The target is the HGH1 N-terminal domain-containing protein of Araneus ventricosus.

Target sequence: MLSFSELSATEEGLNQIVTFQKYVPFLVKYIEESEANENALTLAHKCLINISTSQEGASAILNSKEDLILHLLNKICDTDYKFLDYCCYILSNLATFNGILKQKDFTSDETLQDKLLKCFLSSEQETRDKYKFLALYFATISGYPDRRRYVYLLV

Starting minibinder sequence: MEEVIDKLKKLAKEAKEKGMSKEEFKKKAKKILKKFYEKEMKDMPKEDRRKMILGLFIEFTGLGGISKEYSFALYDALIEVEN

This is the structural model for those sequences.
């Protein structure tokens, strides 16, 4: 974990991580199963954030055997989760590539969007700052023609 | 709402042209938003206010916004006005 996280901290390390898409399943499984090491979990989330900023990295995440989207959904709605904002960040990054990739169109799942919206609308004042990337996610998917009707109901 | 969106878009254009800091943008956006809050949102139920806040954010940033770099400054202004 540390050597992989160290590589992701540099521009060249980030390029190598995106090139080594085989590490995505490891990172996803690690954040799903590990609870004790805050530093390692921080770095793992930051690696996934960085990987999700490119089409190749987003494709590796969405094609992974591990269901990162389900994990993110569960953690985004857990307002006490320490890495809530990082989870929102990853989700918003993946959304920017969803229309291009077309492989797992999680943005078309109305039940998922309603759950995320409920979390945003019901959040306490102290947690709303953590939801800025969730707001960005909704802004991103509102640019898709098929999603315009859903977001229109918000206004 | 259309009026407040127009004012925010004009502010964002000014900010880009003048190289306005995110802090200065947030301060000016809060002044615009406080007037809108007092006029339109103050007496709304909590969930309706938050739907409108999210709708303003979406309209400004996702569907027709000018700059993502000011988007989080706008978000901060939106949640702070509600306090």
């Amino acid at each position: 974990m540390l050597s992989f996280s160290e590589l992701s901290a540099t521009e060249e390390g980030l390029n190598q991580i995106v090139t080594f898409q085989k590490y995505v399943p490891f990172l996803v499984k690690y954040i799903e199963e590990s609870e004790a090491n805050e530093n390692a979990l921080t770095l793992a989330h930051k690696c996934l954030i960085n990987i999700s900023t490119s089409q190749e990295g987003a494709s590796a995440i969405l094609n992974s055997k591990e269901d990162l989207i389900l994990h993110l959904l569960n953690k985004i709605c857990d307002t006490d989760y320490k890495f809530l904002d990082y989870c929102c960040y990853i989700l918003s990054n993946l959304a920017t590539f969803n229309g291009i990739l077309k492989q797992k169109d999680f943005t078309s799942d109305e039940t998922l969007q309603d759950k995320l919206l409920k979390c945003f609308l019901s959040s306490e004042q102290e947690t709303r700052d953590k939801y800025k990337f969730l707001a960005l996610y909704f802004a991103t998917i509102s640019g898709y023609p098929d999603r315009r009707r859903y977001v229109y109901l918000l206004v | 709402m259309e009026e407040v969106i127009d004012k925010l878009k004009k502010l964002a254009k000014e900010a880009k042209e003048k190289g306005m800091s995110k802090e200065e943008f947030k301060k000016k956006a809060k002044k615009i938003l406080k007037k809108f809050y007092e006029k339109e949102m103050k007496d709304m139920p909590k969930e309706d206010r938050r739907k409108m806040i999210l709708g303003l954010f979406i309209e400004f940033t996702g569907l027709g916004g000018i700059s993502k770099e000011y988007s989080f400054a706008l978000y901060d202004a939106l949640i702070e006005v509600e306090n």

Every structure and outcome here is a computed prediction, and none comes from a laboratory measurement.

What is the expected binding outcome of D76L in the binder? Probably greatly diminished binding. Asp76, on helix 4, forms a salt bridge with target Lys132, despite lying near the like-charged Asp129. Leucine cannot make that bridge, and the mutant has no reliable pose, suggesting that the charge pair matters. The starting sequence remains the working design.

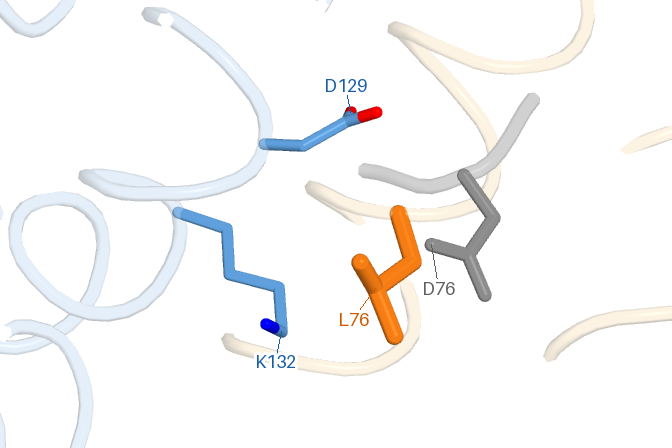
D76L beside target Asp129 and Lys132, with the old side chain gray, the new one orange and target residues blue. Throughout, dashed lines are the polar contacts of just the one model drawn; only those that persist from model to model count as bonds in the text.

With R50K/E82D, would the binder hold the target more firmly? No, it is predicted to hold about as firmly as before. Lys50, on helix 3, keeps the arginine's hydrogen bonds to the target backbone at Leu121 and Ser123 but leaves target Arg128. Asp82, on helix 4, preserves the salt bridge to Arg128, and binder Lys46 gains one to target Glu124. Both substitutions conserve charge, which may explain the tolerance, but neither is kept.

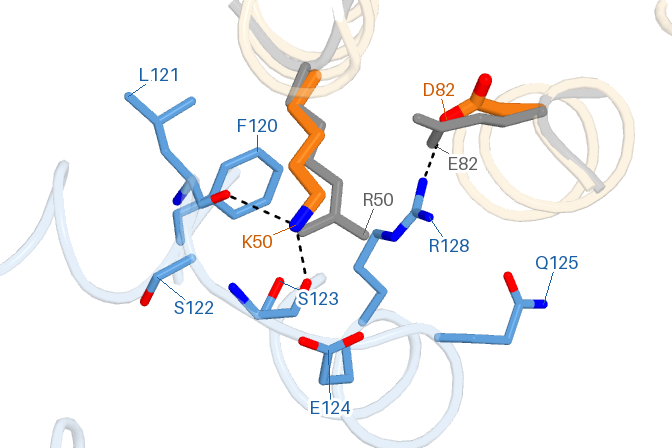
R50K/E82D with target Leu121, Ser123, Glu124 and Arg128.

Is the E47M/F72D mutant worse at binding than the working design? Yes, it is predicted to be worse. Met47, on helix 3, rests against target Leu121, which the glutamate only grazed. On helix 4, Asp72 forms a salt bridge with target Lys132 but gives up the phenylalanine's packing on Phe133 and Leu136, while binder Phe57 loses target Ala139. The lost nonpolar contact plausibly outweighs the gains, though the two substitutions are not separated.

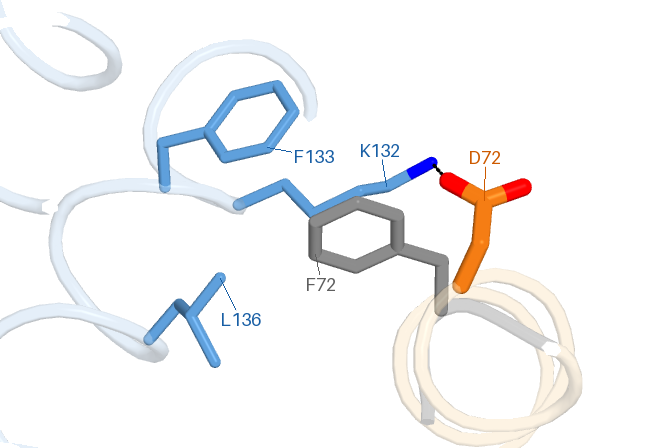
F72D with target Lys132, Phe133 and Leu136.

Does L54F favour or disfavour binding to the target? It strongly disfavours predicted binding. Binder Leu54, on helix 3, sits against a hydrophobic patch formed by target Phe120, Ala135 and Phe138. With phenylalanine there, no dependable pose emerges. The ring is suitably nonpolar, so its size or shape is the likely problem.

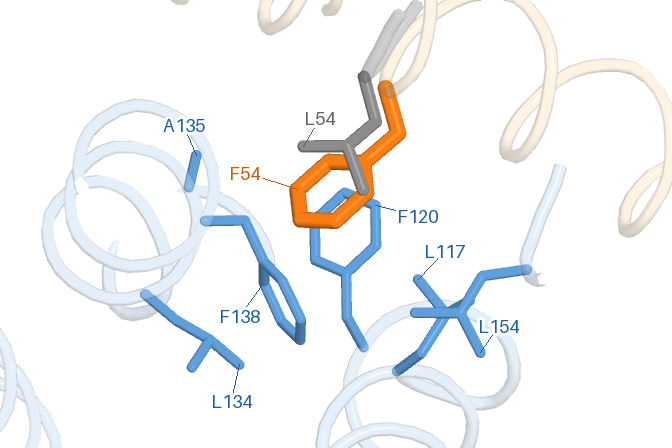
L54F with target Phe120, Ala135 and Phe138.

Does Y75E damage the interface? Yes, binding likely suffers badly. Binder Tyr75, on helix 4, packs against target Phe120, Arg128, Lys132 and Ala135 and hydrogen-bonds to the Arg128 backbone. Glutamate retains only the Lys132 contact. Binder Ile79 also loses target Asp129, although binder Arg50 gains a hydrogen bond to target Ser123. Even between basic residues, a negative charge seems a poor replacement for the broad ring and its hydroxyl.

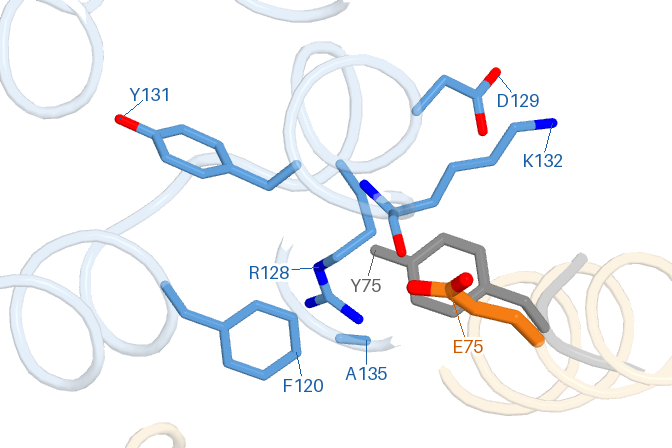
Y75E with target Phe120, Arg128, Lys132 and Ala135.

What should be expected of L54V? Probably much weaker binding. Valine keeps the binder position hydrophobic, yet the mutant cannot be placed on the target with confidence. Shorter and branched nearer the backbone, it may fail to reach target Phe120, Ala135 and Phe138 as leucine does. It is also less comfortable in a helix.

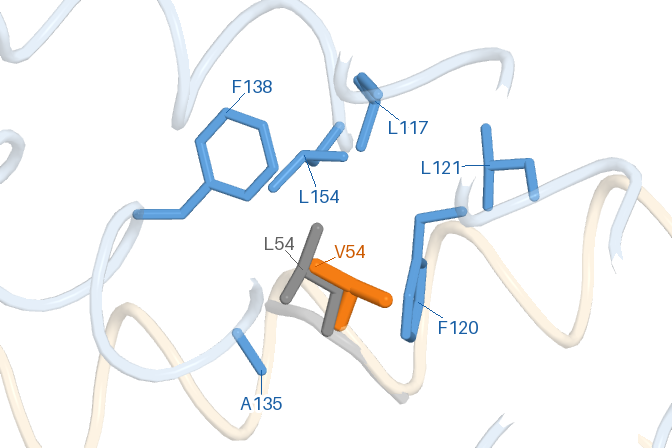
L54V with target Phe120, Ala135 and Phe138.

Would F72D/Y75G give the binder a firmer grip? No, the predicted grip is far looser, and no trustworthy pose remains. Helix 4 loses the rings that together cover target Phe120, Arg128, Lys132, Phe133, Ala135 and Leu136, and glycine may also loosen the helix. The loss exceeds that of E47M/F72D, which is consistent with a major role for binder Tyr75 without isolating it.

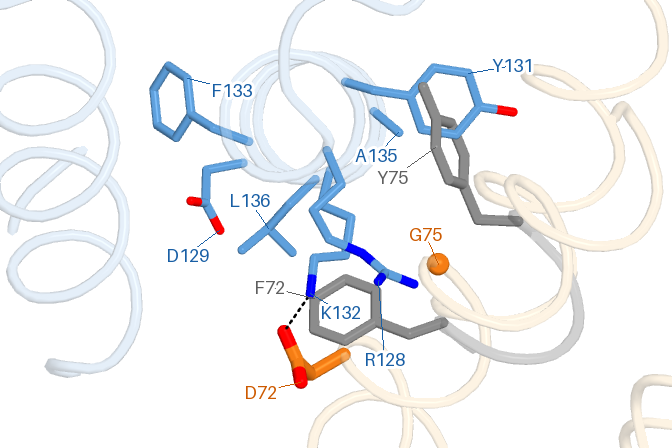
F72D/Y75G with target Arg128, Lys132, Phe133, Ala135 and Leu136.

Does the F57L mutant bind less well than the working design? Yes, far less well by prediction. Binder Phe57, on helix 3, lies across target Ala135, Leu136 and Ala139, and the mutant yields no convincing pose. Alanines leave a shallow surface, which the flat ring probably covers better than a smaller, branched side chain.

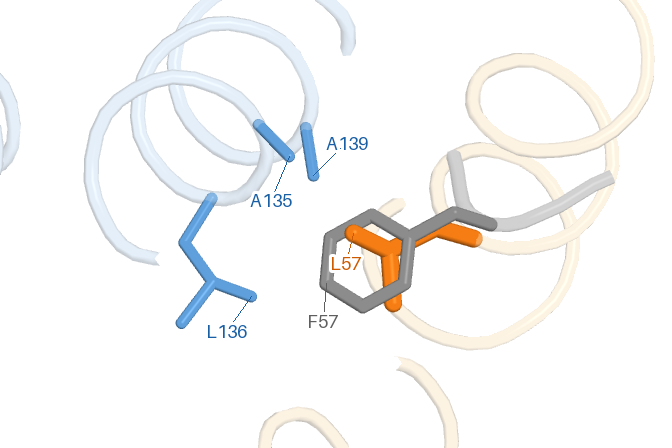
F57L with target Ala135, Leu136 and Ala139.

Does E59K/K68R help or hinder binding? It helps predicted binding. Binder position 59, on helix 3, has no lasting target contact as either glutamate or lysine. On helix 4, Lys68 has none either, whereas Arg68 brushes target Tyr89, Asn93, Phe133 and Leu136. Arginine's longer reach may extend the interface, or the charge reversal may act indirectly, but such faint contacts cannot settle the cause. This mutant becomes the working design.

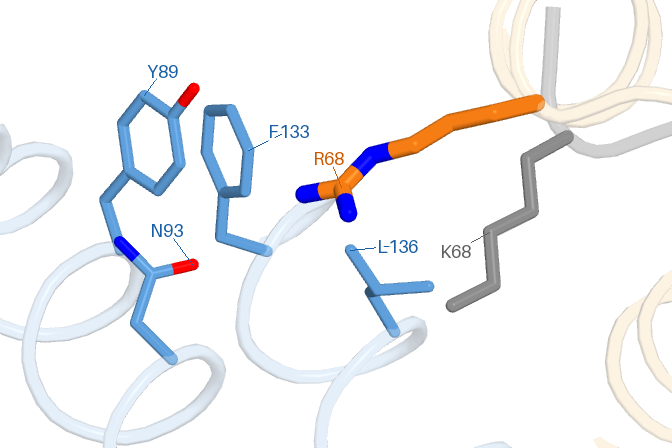
K68R with target Tyr89, Asn93, Phe133 and Leu136.

Is F57L/F72Y harmful to the interface? Yes, binding likely suffers severely. Leu57 only skims target Ala135, Leu136 and Ala139, while Tyr72 keeps the phenylalanine's partners. Binder Ile58 loses target Phe138 and Ala139, and binder Met1 and Leu54 pick up target Leu154 and Leu153, respectively, suggesting a shifted pose. F57L was very costly alone in the starting design, so it could account for much of this.

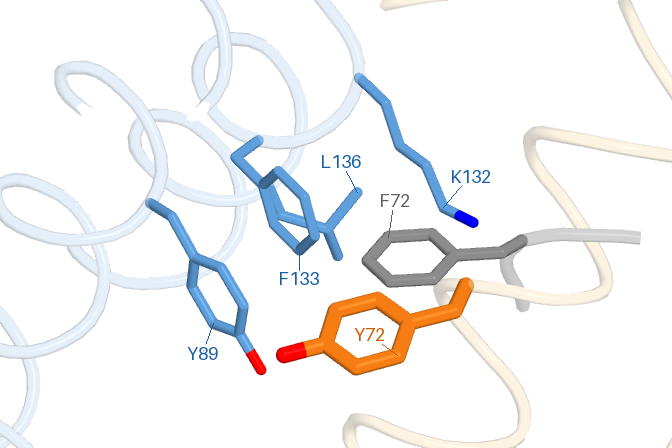
F72Y with target Tyr89, Lys132, Phe133 and Leu136.

How is L54G expected to affect binding? It probably reduces it sharply. Glycine removes the binder side chain that meets target Phe120, Ala135 and Phe138, and the modelling finds no settled pose. An unfilled hydrophobic patch and a more flexible helix 3 are both plausible causes.

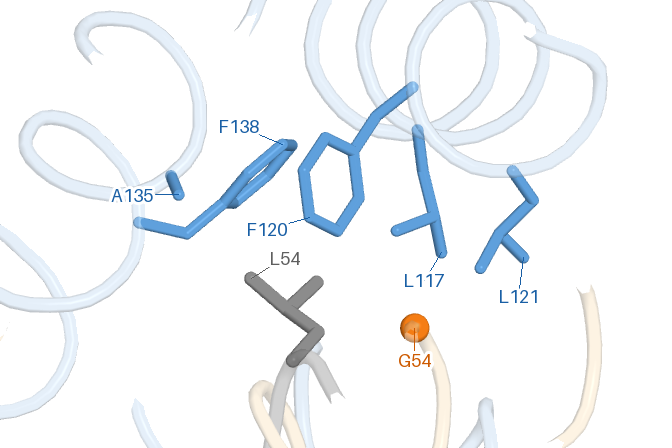
L54G with target Phe120, Ala135 and Phe138.

Would the binder hold on more tightly with I58F/E82D? No, much less tightly, according to the prediction. Binder Ile58, on helix 3, packs against target Phe138 and Ala139, but phenylalanine keeps only Ala139. Binder Met1 and Leu54 again reach target Leu154 and Leu153. Asp82 retains the bridge to target Arg128 and was tolerated alongside R50K, so the bulky ring is the likelier cause, though it is not tested alone.

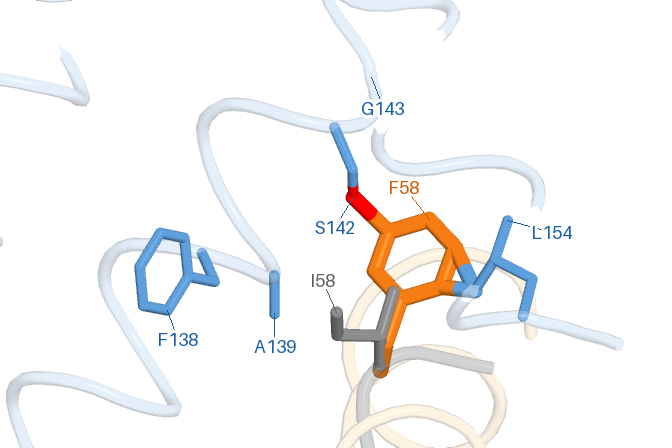
I58F with target Phe138, Ala139 and Ser142.

Is the F72Y mutant a poorer binder than the working design? Yes, it is predicted to be poorer. Tyr72 still packs on target Lys132, Phe133 and Leu136. Nearby, binder Tyr75 gains target Tyr131 and binder Ile79 loses target Arg128. These small shifts do not clearly explain the result, but the added hydroxyl may be unwelcome on a largely nonpolar surface.

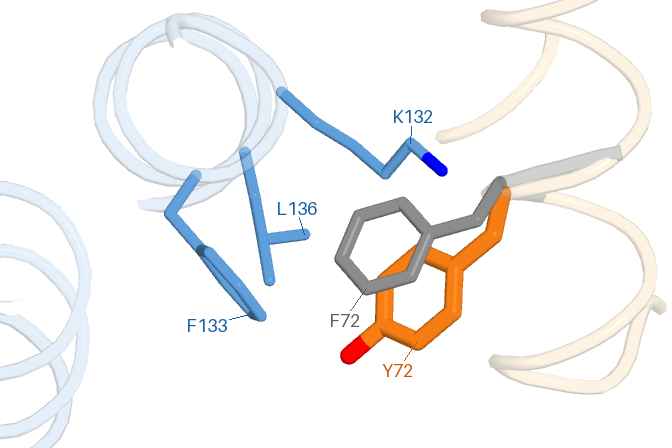
F72Y with target Lys132, Phe133 and Leu136.

Does F57W work for or against binding? Against it, in the prediction. Tryptophan keeps target Ala135 and Leu136 but not Ala139, while binder Ile79 gains a backbone hydrogen bond to target Gln125. A larger ring does not bring wider coverage here, which suggests that fit matters more than bulk or aromatic character alone.

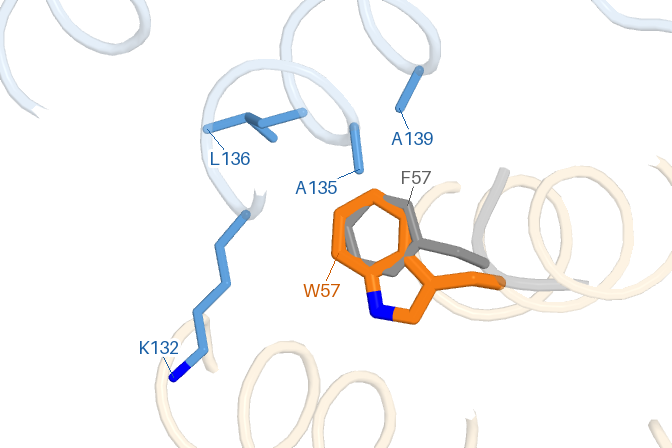
F57W with target Ala135, Leu136 and Ala139.

Does R50K/F72Y weaken the interface? Yes, binding likely suffers greatly. Lys50 reproduces the arginine's contacts, including the hydrogen bonds to the target backbone at Leu121 and Ser123, but Tyr72 loses target Leu136. Binder Met1 and Met52 now touch target Leu154, and binder Leu54 touches target Leu153. The loss is larger than with F72Y alone, so lysine seems to add a cost in this setting, despite being tolerated with E82D.

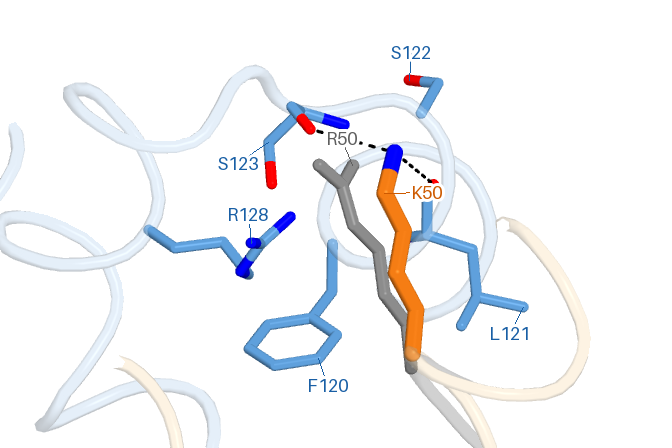
R50K with target Leu121, Ser123 and Arg128.

What binding outcome is expected for F57I? Probably diminished binding. Isoleucine keeps target Ala135 but misses Leu136 and Ala139. Binder Arg50 moves its backbone hydrogen bonding from target Leu121 and Ser123 to Phe120, and binder Arg49 comes near the like-charged target Arg128. As with leucine and tryptophan, the inference is that phenylalanine's shape suits this shallow patch better.

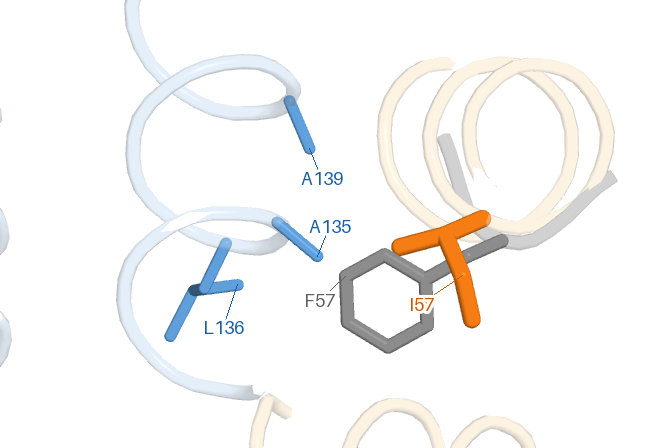
F57I with target Ala135, Leu136 and Ala139.

Would G64P make the binder hold more firmly? Yes, more firmly, as modelled. Binder position 64 lies in the loop between helices 3 and 4 and makes no persistent target contact before or after. The only contact gained is between binder Asn83 and target Gln125, which hardly explains the improvement. Proline restricts the backbone and may steady the arrangement of the two binding helices. The substitution joins the working design.

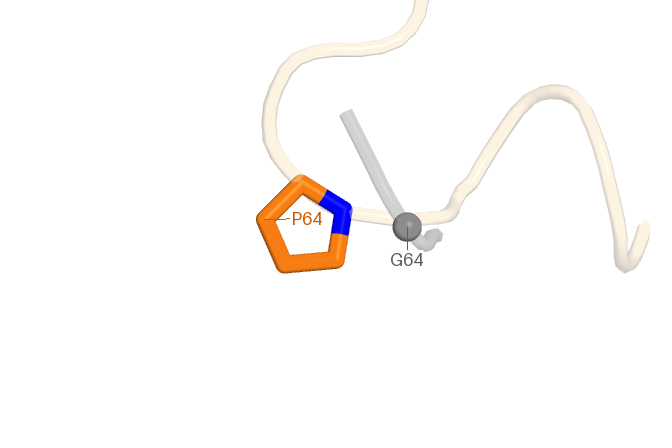
G64P, with the old binder laid onto the new pose and no target residue close enough to draw.

Is the L54K mutant worse at binding than the working design? Yes, far worse by prediction, with no credible pose. Lysine would bring a charge to the hydrophobic patch of target Phe120, Ala135 and Phe138, where shedding its water is probably costly. Larger, smaller and charged replacements for binder Leu54 have all had the same effect.

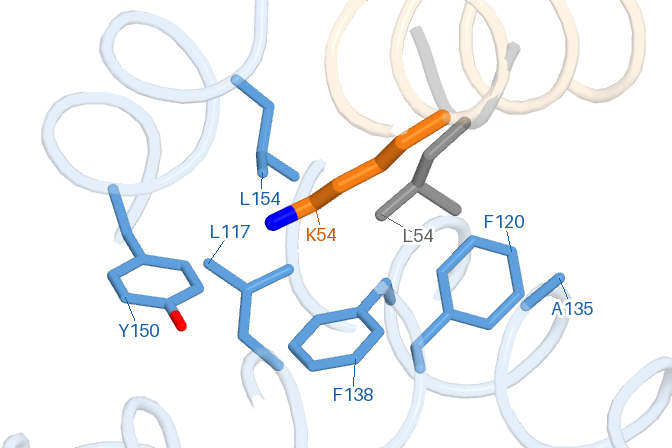
L54K laid onto the earlier design's pose, with target Phe120, Ala135 and Phe138.

Does I79V favour or disfavour binding? It is predicted to do neither. Binder Ile79, on helix 4, packs against target Arg128 and Asp129, and the shorter valine keeps only Arg128. The Asp129 contact therefore appears to contribute little. The working design keeps its isoleucine.

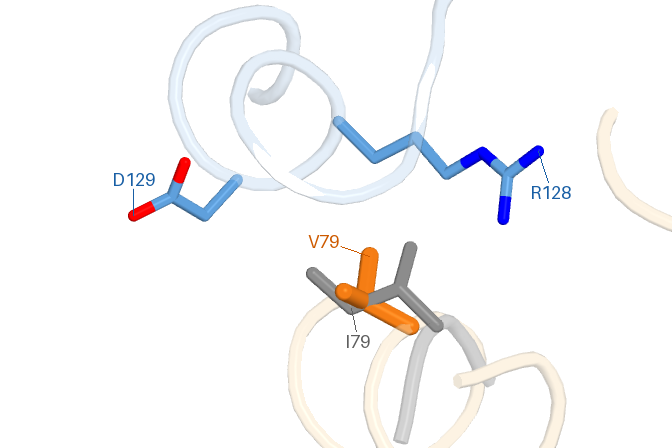
I79V with target Arg128 and Asp129.

The best design overall carries E59K/G64P/K68R. It has a confidently modelled interface and is predicted to bind far better than the starting design.

Final sequence: MEEVIDKLKKLAKEAKEKGMSKEEFKKKAKKILKKFYEKEMKDMPKEDRRKMILGLFIKFTGLPGISREYSFALYDALIEVEN

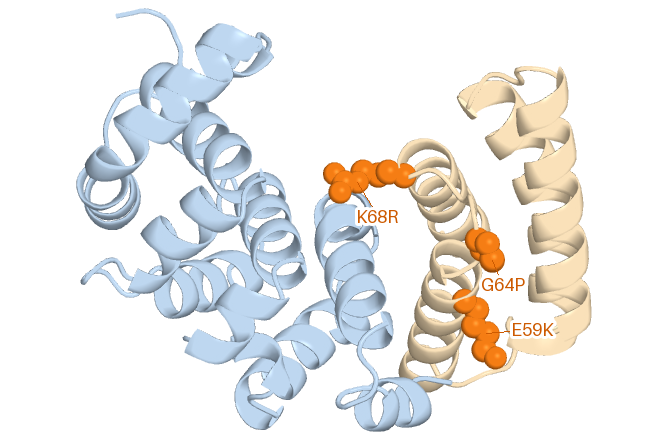
The final complex, with the target pale blue, the binder pale orange and the side chains that differ from the start as orange spheres.

The predictions favour a closely fitted hydrophobic core on binder helices 3 and 4. Leu54 meets target Phe120, Ala135 and Phe138, Phe57 covers target Ala135 and Leu136, and Ile58 meets target Phe138 and Ala139. Phe72 supplies a nonpolar ring for target Lys132, Phe133 and Leu136, while Tyr75 offers both broad packing and a hydrogen bond to the backbone of target Arg128. Every mutant that alters this core is predicted to bind less well, so changes of size or shape, added charges and a hydroxyl at position 72 are best avoided.

Around the core, the predictions favour an acid at binder position 76 for target Lys132. They retain another at 82 for target Arg128, and Arg50 for hydrogen bonds near target Phe120 and Ser123, while position 79 accepts isoleucine or valine. The predicted gains come from outside the core, through proline in the binder's loop at 64 and the pairing of Lys59 with Arg68, the latter resting on target Leu136 in the final design.